# Minibinder variants against the FAD assembly factor SdhE

The target was SdhE from Gammaproteobacteria, a small protein that helps attach FAD to succinate dehydrogenase. The site covered its N-terminal helix, the flanking loops and an acidic loop farther along the chain.

Target sequence: MSEKARIRWLCRRGMKELDVLLERFVSIEYDDLDEREQTGLRELVEMEDPDLYALVMGRMEPETAVHADLLSRIRQFQRPQGTAR

Starting minibinder, 94 residues: SSLKEIIKKILKEGLKLSKYFSKEIREDFYYFKEDLEELIEKKKFRKAYRKLNVYINRVENYVPPSKNKKKFLKLLKKLKKVVIKLIKELEASQ

Computed backbone of the complex, before any changes:
């Protein structure tokens, strides 16, 4: 089983809007992330739901520059990319 | 506990059944199983219940109808009942 598949599963929190953002980000950008970025993403998705939600929604400041960059890129999927439903 | 052993047996059977499904559904089950096992060990049963429902909904929405889908969902719903029993036992002891 691949690390991408593990991350994909961890993105599914049961929180509809957050799940869609995380899943879209992973589907589109994961294979282009370097090792440092993949480690940062792992750290984010391993957080408890309230903390990750607060970070993604901009209500909490990230601790690292890598996390900040990843969160900024994740938020770019807030608008539908042909999957508005 | 004996409920934990039942969960392990259900998850092993689930792995066998998952081979009939798409790569994504099989991979999701594998990591769901590992996630669930860790959550059960840490007694985070309500989170385990939530993650199980996420996976069941995934199977319901993305696996085509088949005998194997019916068997798999029946197994997952049995797992759901066991997790509910764990929640009740823990909360009764607090």
């Amino acid at each position: 089983m691949s690390e991408k598949a593990r991350i994909r599963w961890l993105c599914r929190r049961g929180m509809k809007e957050l799940d869609v953002l995380l899943e879209r980000f992973v589907s589109i950008e994961y294979d282009d992330l370097d090792e440092r970025e993949q480690t940062g993403l792992r750290e984010l998705v391993e957080m408890e739901d309230p903390d990750l939600y607060a970070l993604v929604m901009g209500r909490m400041e990230p601790e690292t520059a890598v996390h900040a960059d990843l969160l900024s890129r994740i938020r770019q999927f807030q608008r539908p990319q042909g999957t508005a439903r | 506990s004996s409920l934990k052993e039942i969960i392990k047996k259900i998850l092993k059977e689930g792995l066998k059944l998952s081979k009939y499904f798409s790569k994504e559904i099989r991979e999701d089950f594998y990591y769901f199983k590992e996630d669930l096992e860790e959550l059960i060990e840490k007694k985070k049963f309500r989170k385990a219940y939530r993650k199980l429902n996420v996976y069941i909904n995934r199977v319901e929405n993305y696996v085509p109808p088949s005998k194997n889908k019916k068997k798999f969902l029946k197994l997952l719903k049995k797992l759901k009942k066991v997790v509910i029993k764990l929640i009740k036992e823990l909360e009764a002891s607090q």

All structures and binding outcomes here were computed, not observed in experiments.

In the starting design, binder helix 2 presented Glu24, Glu27 and Asp28 to target Arg8 and Arg12, and Tyr30 and Tyr31 to the target's N terminus. Side chains from binder helices 2 and 3 surrounded target Trp9, while binder Lys44, Lys47 and Arg50 paired with target Glu48 and Asp49. Each variant was made from the running best and compared with it.

## Asp28Ala/Asp35Lys

With Asp28Ala/Asp35Lys, the binder was predicted to grip the target more loosely than the starting design did. Binder Asp28 had rested against target Trp9 and formed a salt bridge with target Arg12, while binder Asp35 had hydrogen bonded to that tryptophan. The variant could not be placed reliably. Removing acids and adding a lysine probably suited this basic helix poorly, though the two changes were not separated.

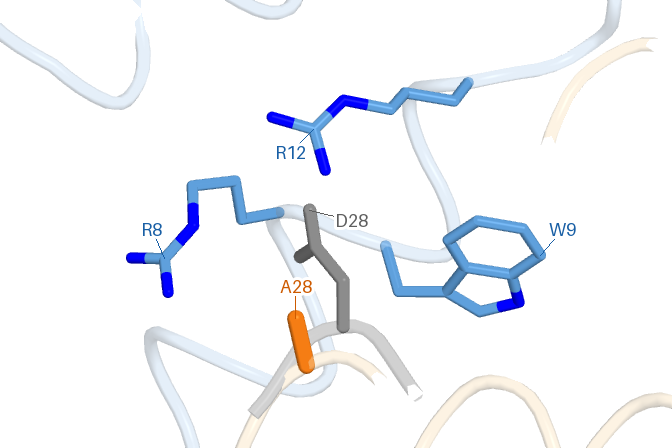
Asp28Ala, overlaid on the earlier pose, with the old side chain gray, the new one orange, and target Arg8, Trp9 and Arg12 blue. Throughout, dashed lines are the polar contacts of just the one model drawn; a bond that most other predictions lack is treated as absent in the text.

## Glu27Lys

As a variant of the running best, Glu27Lys was a weaker predicted binder. Binder Glu27 had lain against target Met1 and Ala5 and paired with target Arg8. No dependable pose emerged, but reversing the charge presumably replaced attraction to the arginine with repulsion.

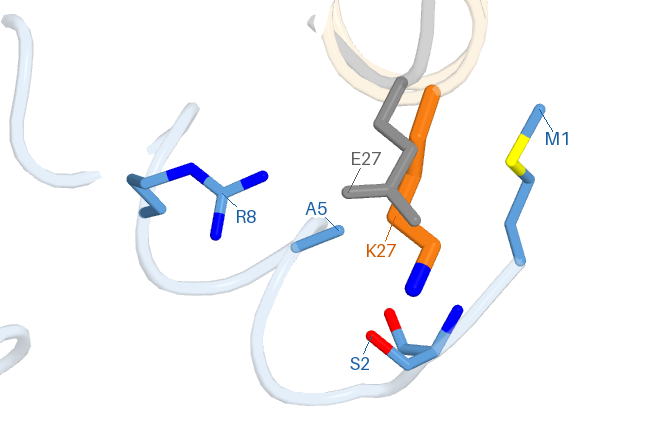
Glu27Lys, overlaid on the earlier pose, with target Met1, Ser2, Ala5 and Arg8.

## Lys47Tyr

For Lys47Tyr, predicted affinity went down. Binder Lys47, on helix 3, had formed a salt bridge with target Glu48. A neutral tyrosine cannot supply that charge pairing, which may explain the loss, although its own contacts remained uncertain.

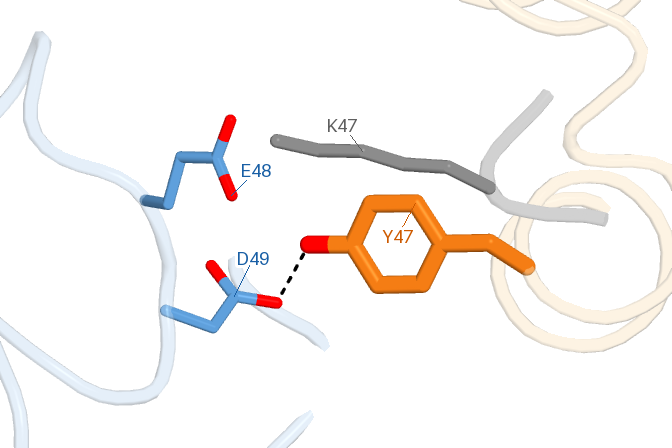
Lys47Tyr with target Glu48 and Asp49.

## Glu27Ser/Lys47Leu

Modelling Glu27Ser/Lys47Leu suggested poorer binding. The changes removed the binder charges that had paired with target Arg8 and Glu48, respectively, and left no trustworthy pose. Either loss could have been responsible. The starting design remained the running best.

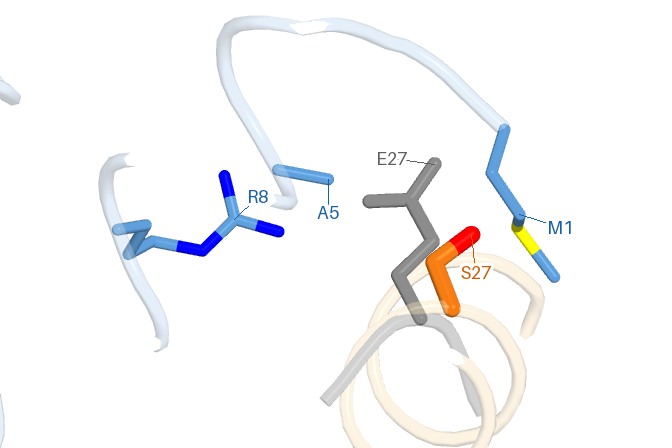
Glu27Ser, overlaid on the earlier pose, with target Met1, Ala5 and Arg8.

## Asp35Glu

In the case of Asp35Glu, predicted binding improved greatly. On binder helix 2, the glutamate hydrogen bonded to target Trp9 as the aspartate had, and binder Lys51 gained a hydrogen bond to the backbone of target Arg12. The extra methylene may have let the acid reach the indole more comfortably, allowing nearby side chains to settle. This variant became the running best.

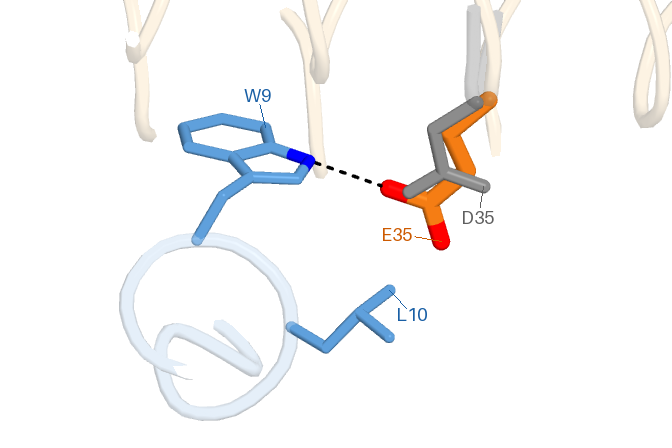
Asp35Glu with target Trp9 and Leu10.

## Phe32Ile

Once Phe32Ile was made, the binder was expected to hold the target far more loosely than the running best did. Binder Phe32, on helix 2, had packed against target Trp9. The new arrangement was uncertain, but a smaller, branched isoleucine probably could not replace the broad ring against the indole.

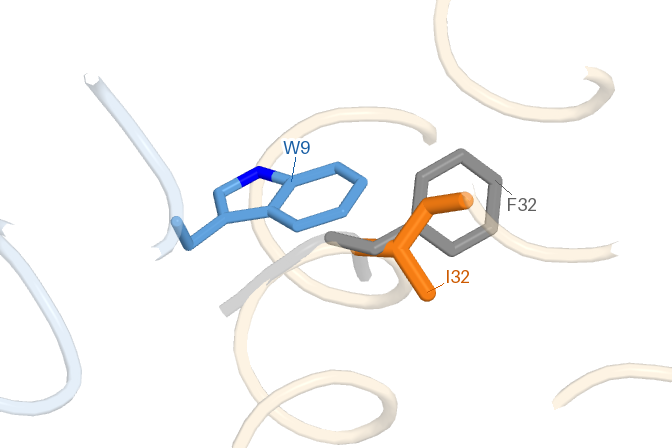
Phe32Ile with target Trp9.

## Tyr55Phe

The Tyr55Phe variant was a much stronger predicted binder than the running best. At this position on binder helix 3, both rings packed against target Trp9, so the contacts alone did not explain the gain. Possibly the tyrosine hydroxyl had been costly to bury. The change was carried forward alongside Asp35Glu.

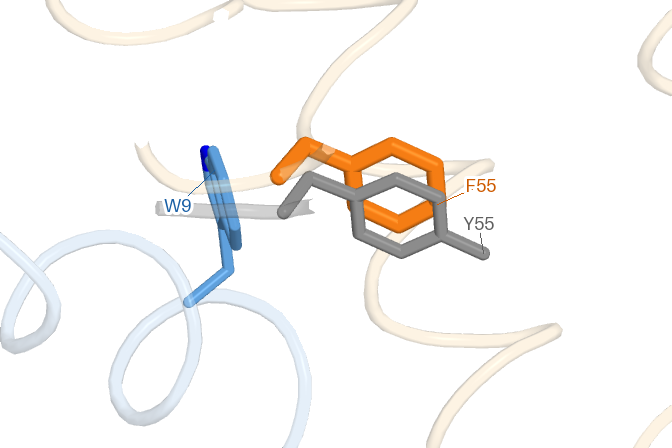
Tyr55Phe with target Trp9.

## Glu27Asp/Arg58Met

Computed affinity fell with Glu27Asp/Arg58Met. The shorter binder Asp27 only grazed target Met1, Ala5 and Arg8, giving up the glutamate's packing and salt bridge. Binder Met58 hardly reached target Arg12, against which the arginine had packed despite their like charges. Binder Asp28 picked up a salt bridge to target Arg8 but lost its packing against target Trp9. Looser contact at either changed position could have contributed.

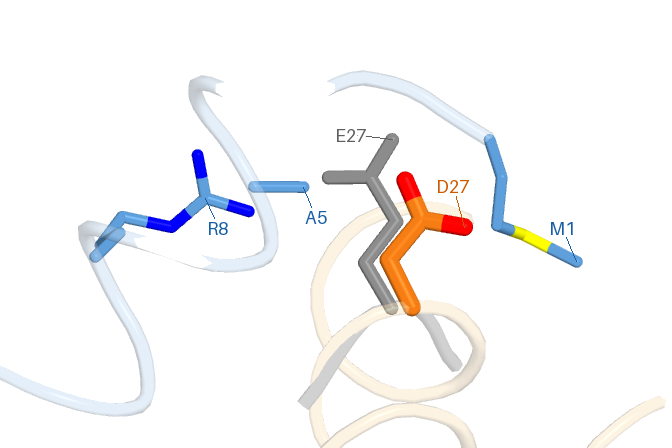
Glu27Asp with target Met1, Ala5 and Arg8.

## Arg58Val

Calculations on Arg58Val pointed to poorer binding. The valine, on binder helix 3, still packed against target Arg12 and removed the close approach of two positive charges. However, binder Arg50 lost a hydrogen bond to the backbone of target Arg13. The long arginine at binder position 58 may have contributed more through its fit than it cost in repulsion.

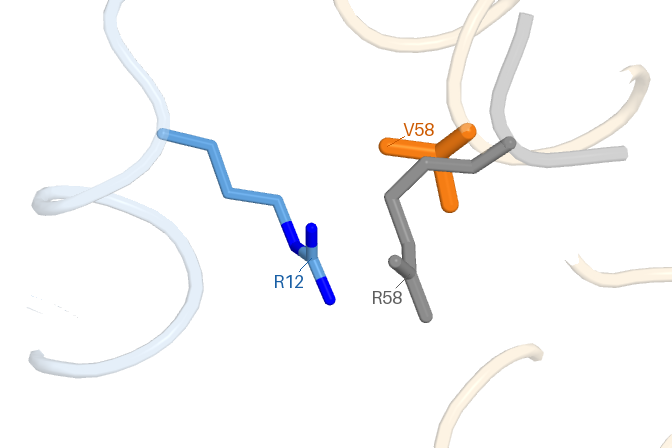
Arg58Val with target Arg12.

## Phe55Glu

With Phe55Glu, predicted binding suffered badly. Where binder Phe55 had packed against target Trp9, the glutamate made only glancing contact. Binder Asp28 also lost its packing on that tryptophan, and binder Lys47 its salt bridge to target Glu48, although binder Arg50 gained contact with target Gly14. A charge in place of a nonpolar ring probably unsettled the pocket around the indole.

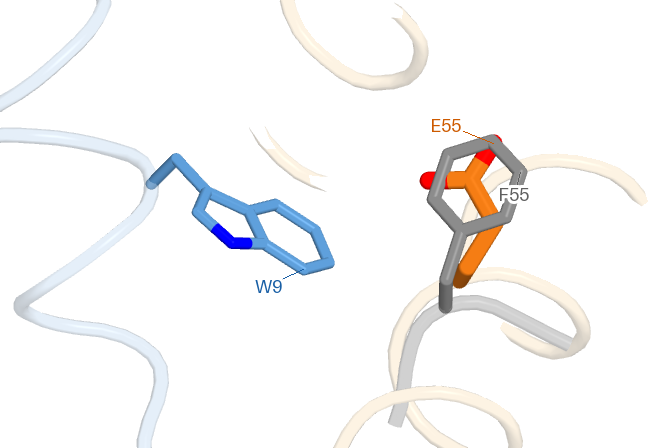
Phe55Glu with target Trp9.

## Val54Thr

After Val54Thr, the binder was predicted to grip far more loosely than the running best. Binder Val54, on helix 3, had sat against target Trp9 and Arg12, and the variant gave no reliable pose. Threonine has nearly the shape of valine, so the likely cost was putting a hydroxyl where a methyl group had packed.

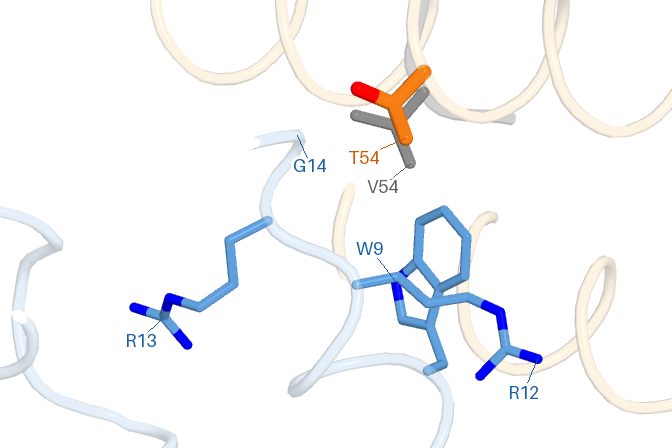
Val54Thr, overlaid on the earlier pose, with target Trp9, Arg12, Arg13 and Gly14.

## Glu24Lys

Relative to the running best, Glu24Lys was a far weaker binder in the predictions. Binder Glu24 had formed salt bridges with target Arg8 and Arg12. The lysine made neither and brought its positive charge close to the latter, so lost attraction and added repulsion probably acted together.

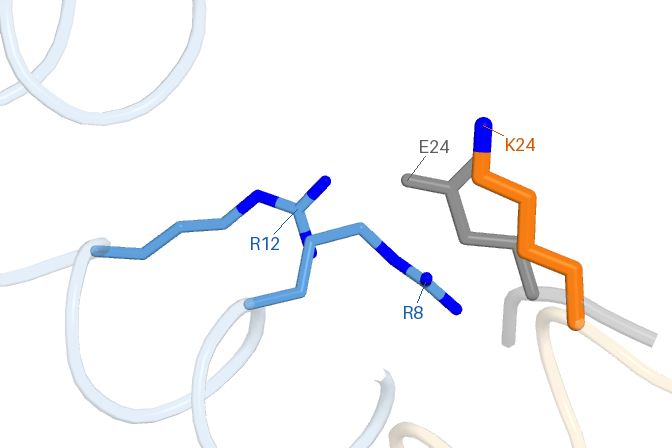
Glu24Lys with target Arg8 and Arg12.

## Phe32Leu/Lys51Glu

Predicted affinity dropped steeply for Phe32Leu/Lys51Glu. Binder Phe32 and Lys51 had both lined target Trp9, and the lysine had hydrogen bonded to the backbone of target Arg12. Leucine lacks the ring, and glutamate cannot donate that bond. With the changes made together and the pose unresolved, their shares of the loss were unknown.

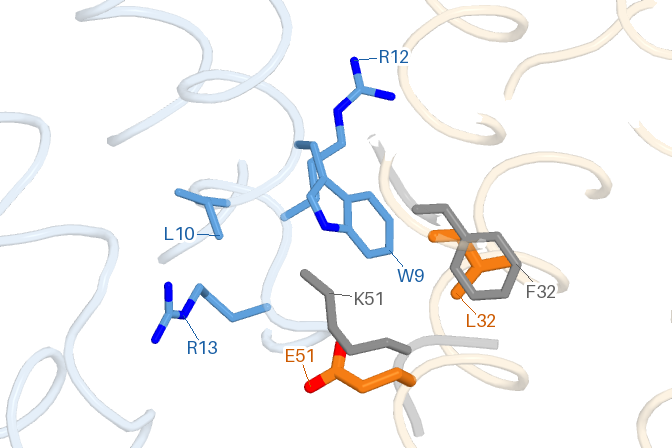
Lys51Glu and Phe32Leu with target Trp9, Leu10, Arg12 and Arg13.

## Lys51Val

Modelling Lys51Val suggested much poorer binding. The variant could not be positioned with confidence, but valine has neither the long chain that binder Lys51 laid against target Trp9 nor the amine it offered to the backbone of target Arg12. This position appeared to need reach, a positively charged hydrogen bond donor, or both.

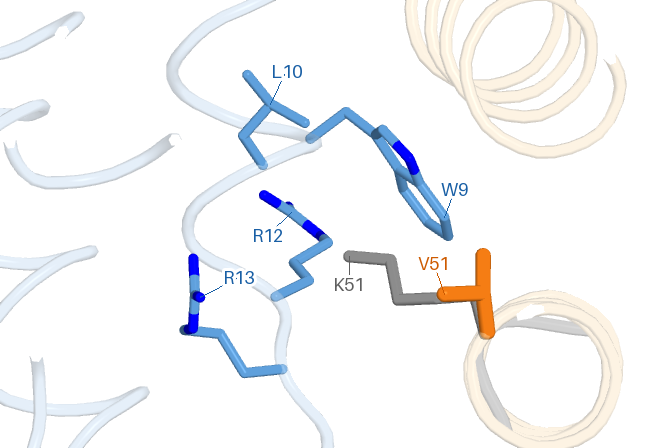
Lys51Val, overlaid on the earlier pose, with target Trp9, Leu10, Arg12 and Arg13.

## Lys44Arg/Lys51Arg

As for Lys44Arg/Lys51Arg, predicted binding improved. Arg44, in a binder loop, kept the salt bridge to target Glu48. Binder Arg51 retained the lysine's contacts and added a hydrogen bond to the backbone of target Trp9, while binder Arg50 lost its links to target Arg13 and Asp49. A guanidinium group can donate to several backbone carbonyls at once, which may have helped, but neither change was tested alone. Both were carried into the new running best.

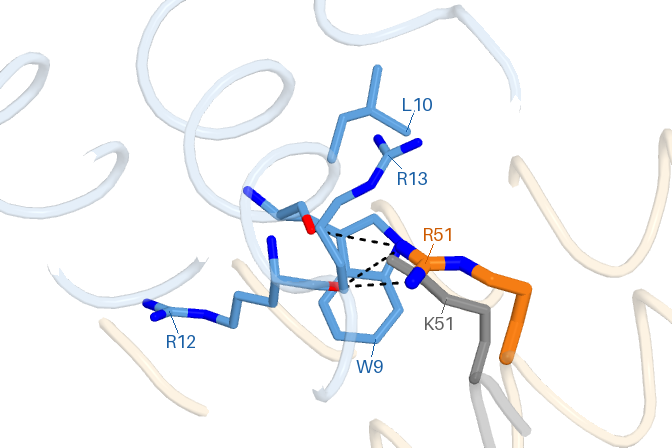
Lys51Arg with target Trp9, Leu10, Arg12 and Arg13.

## Phe55Ile

Once Phe55Ile was made, the binder was expected to grip about as tightly as the running best. The isoleucine packed against target Trp9 as the phenylalanine had, suggesting that nonpolar bulk mattered more here than aromaticity. Binder Phe55 was retained.

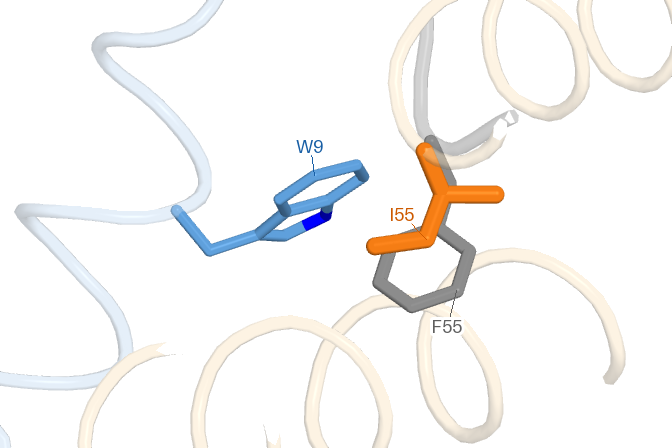
Phe55Ile with target Trp9.

## The overall best: Asp35Glu/Lys44Arg/Lys51Arg/Tyr55Phe

The best design of the series had a confidently modelled interface and was predicted to bind far better than the start.

Final sequence: SSLKEIIKKILKEGLKLSKYFSKEIREDFYYFKEELEELIEKKRFRKAYRRLNVFINRVENYVPPSKNKKKFLKLLKKLKKVVIKLIKELEASQ

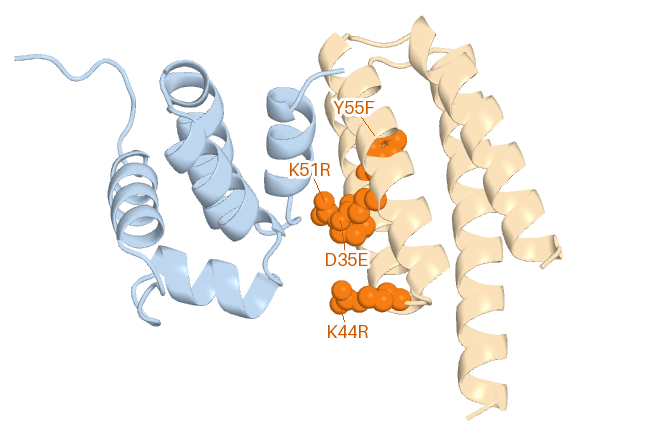
The whole final complex, with the target pale blue, the binder pale orange and the side chains that differ from the start as orange spheres.

## What SdhE wants from a binder

The predictions favored a close, largely nonpolar enclosure for target Trp9, built from binder Tyr31, Phe32, Val54 and either phenylalanine or isoleucine at position 55. At its edge they preferred glutamate to aspartate at binder position 35, and a long, positive hydrogen bond donor at 51 to reach the target backbone. Binder Tyr30 and Tyr31 also covered the target's N terminus, but were never varied.

Around this pocket, the predictions favored complementary charges: acids at binder positions 24, 27 and 28 facing target Arg8 and Arg12, and bases at binder positions 44 and 47 facing target Glu48. The support for binder Asp28, and for arginine over lysine at 44 and 51, came only from paired changes.

The changes to avoid, according to the predictions, were reversing or removing those salt bridges, placing polar groups at binder positions 54 or 55, and substituting isoleucine at 32 or valine at 51. Binder Arg58 was also best kept, since both variants that replaced it fared worse despite removing a like charge beside target Arg12.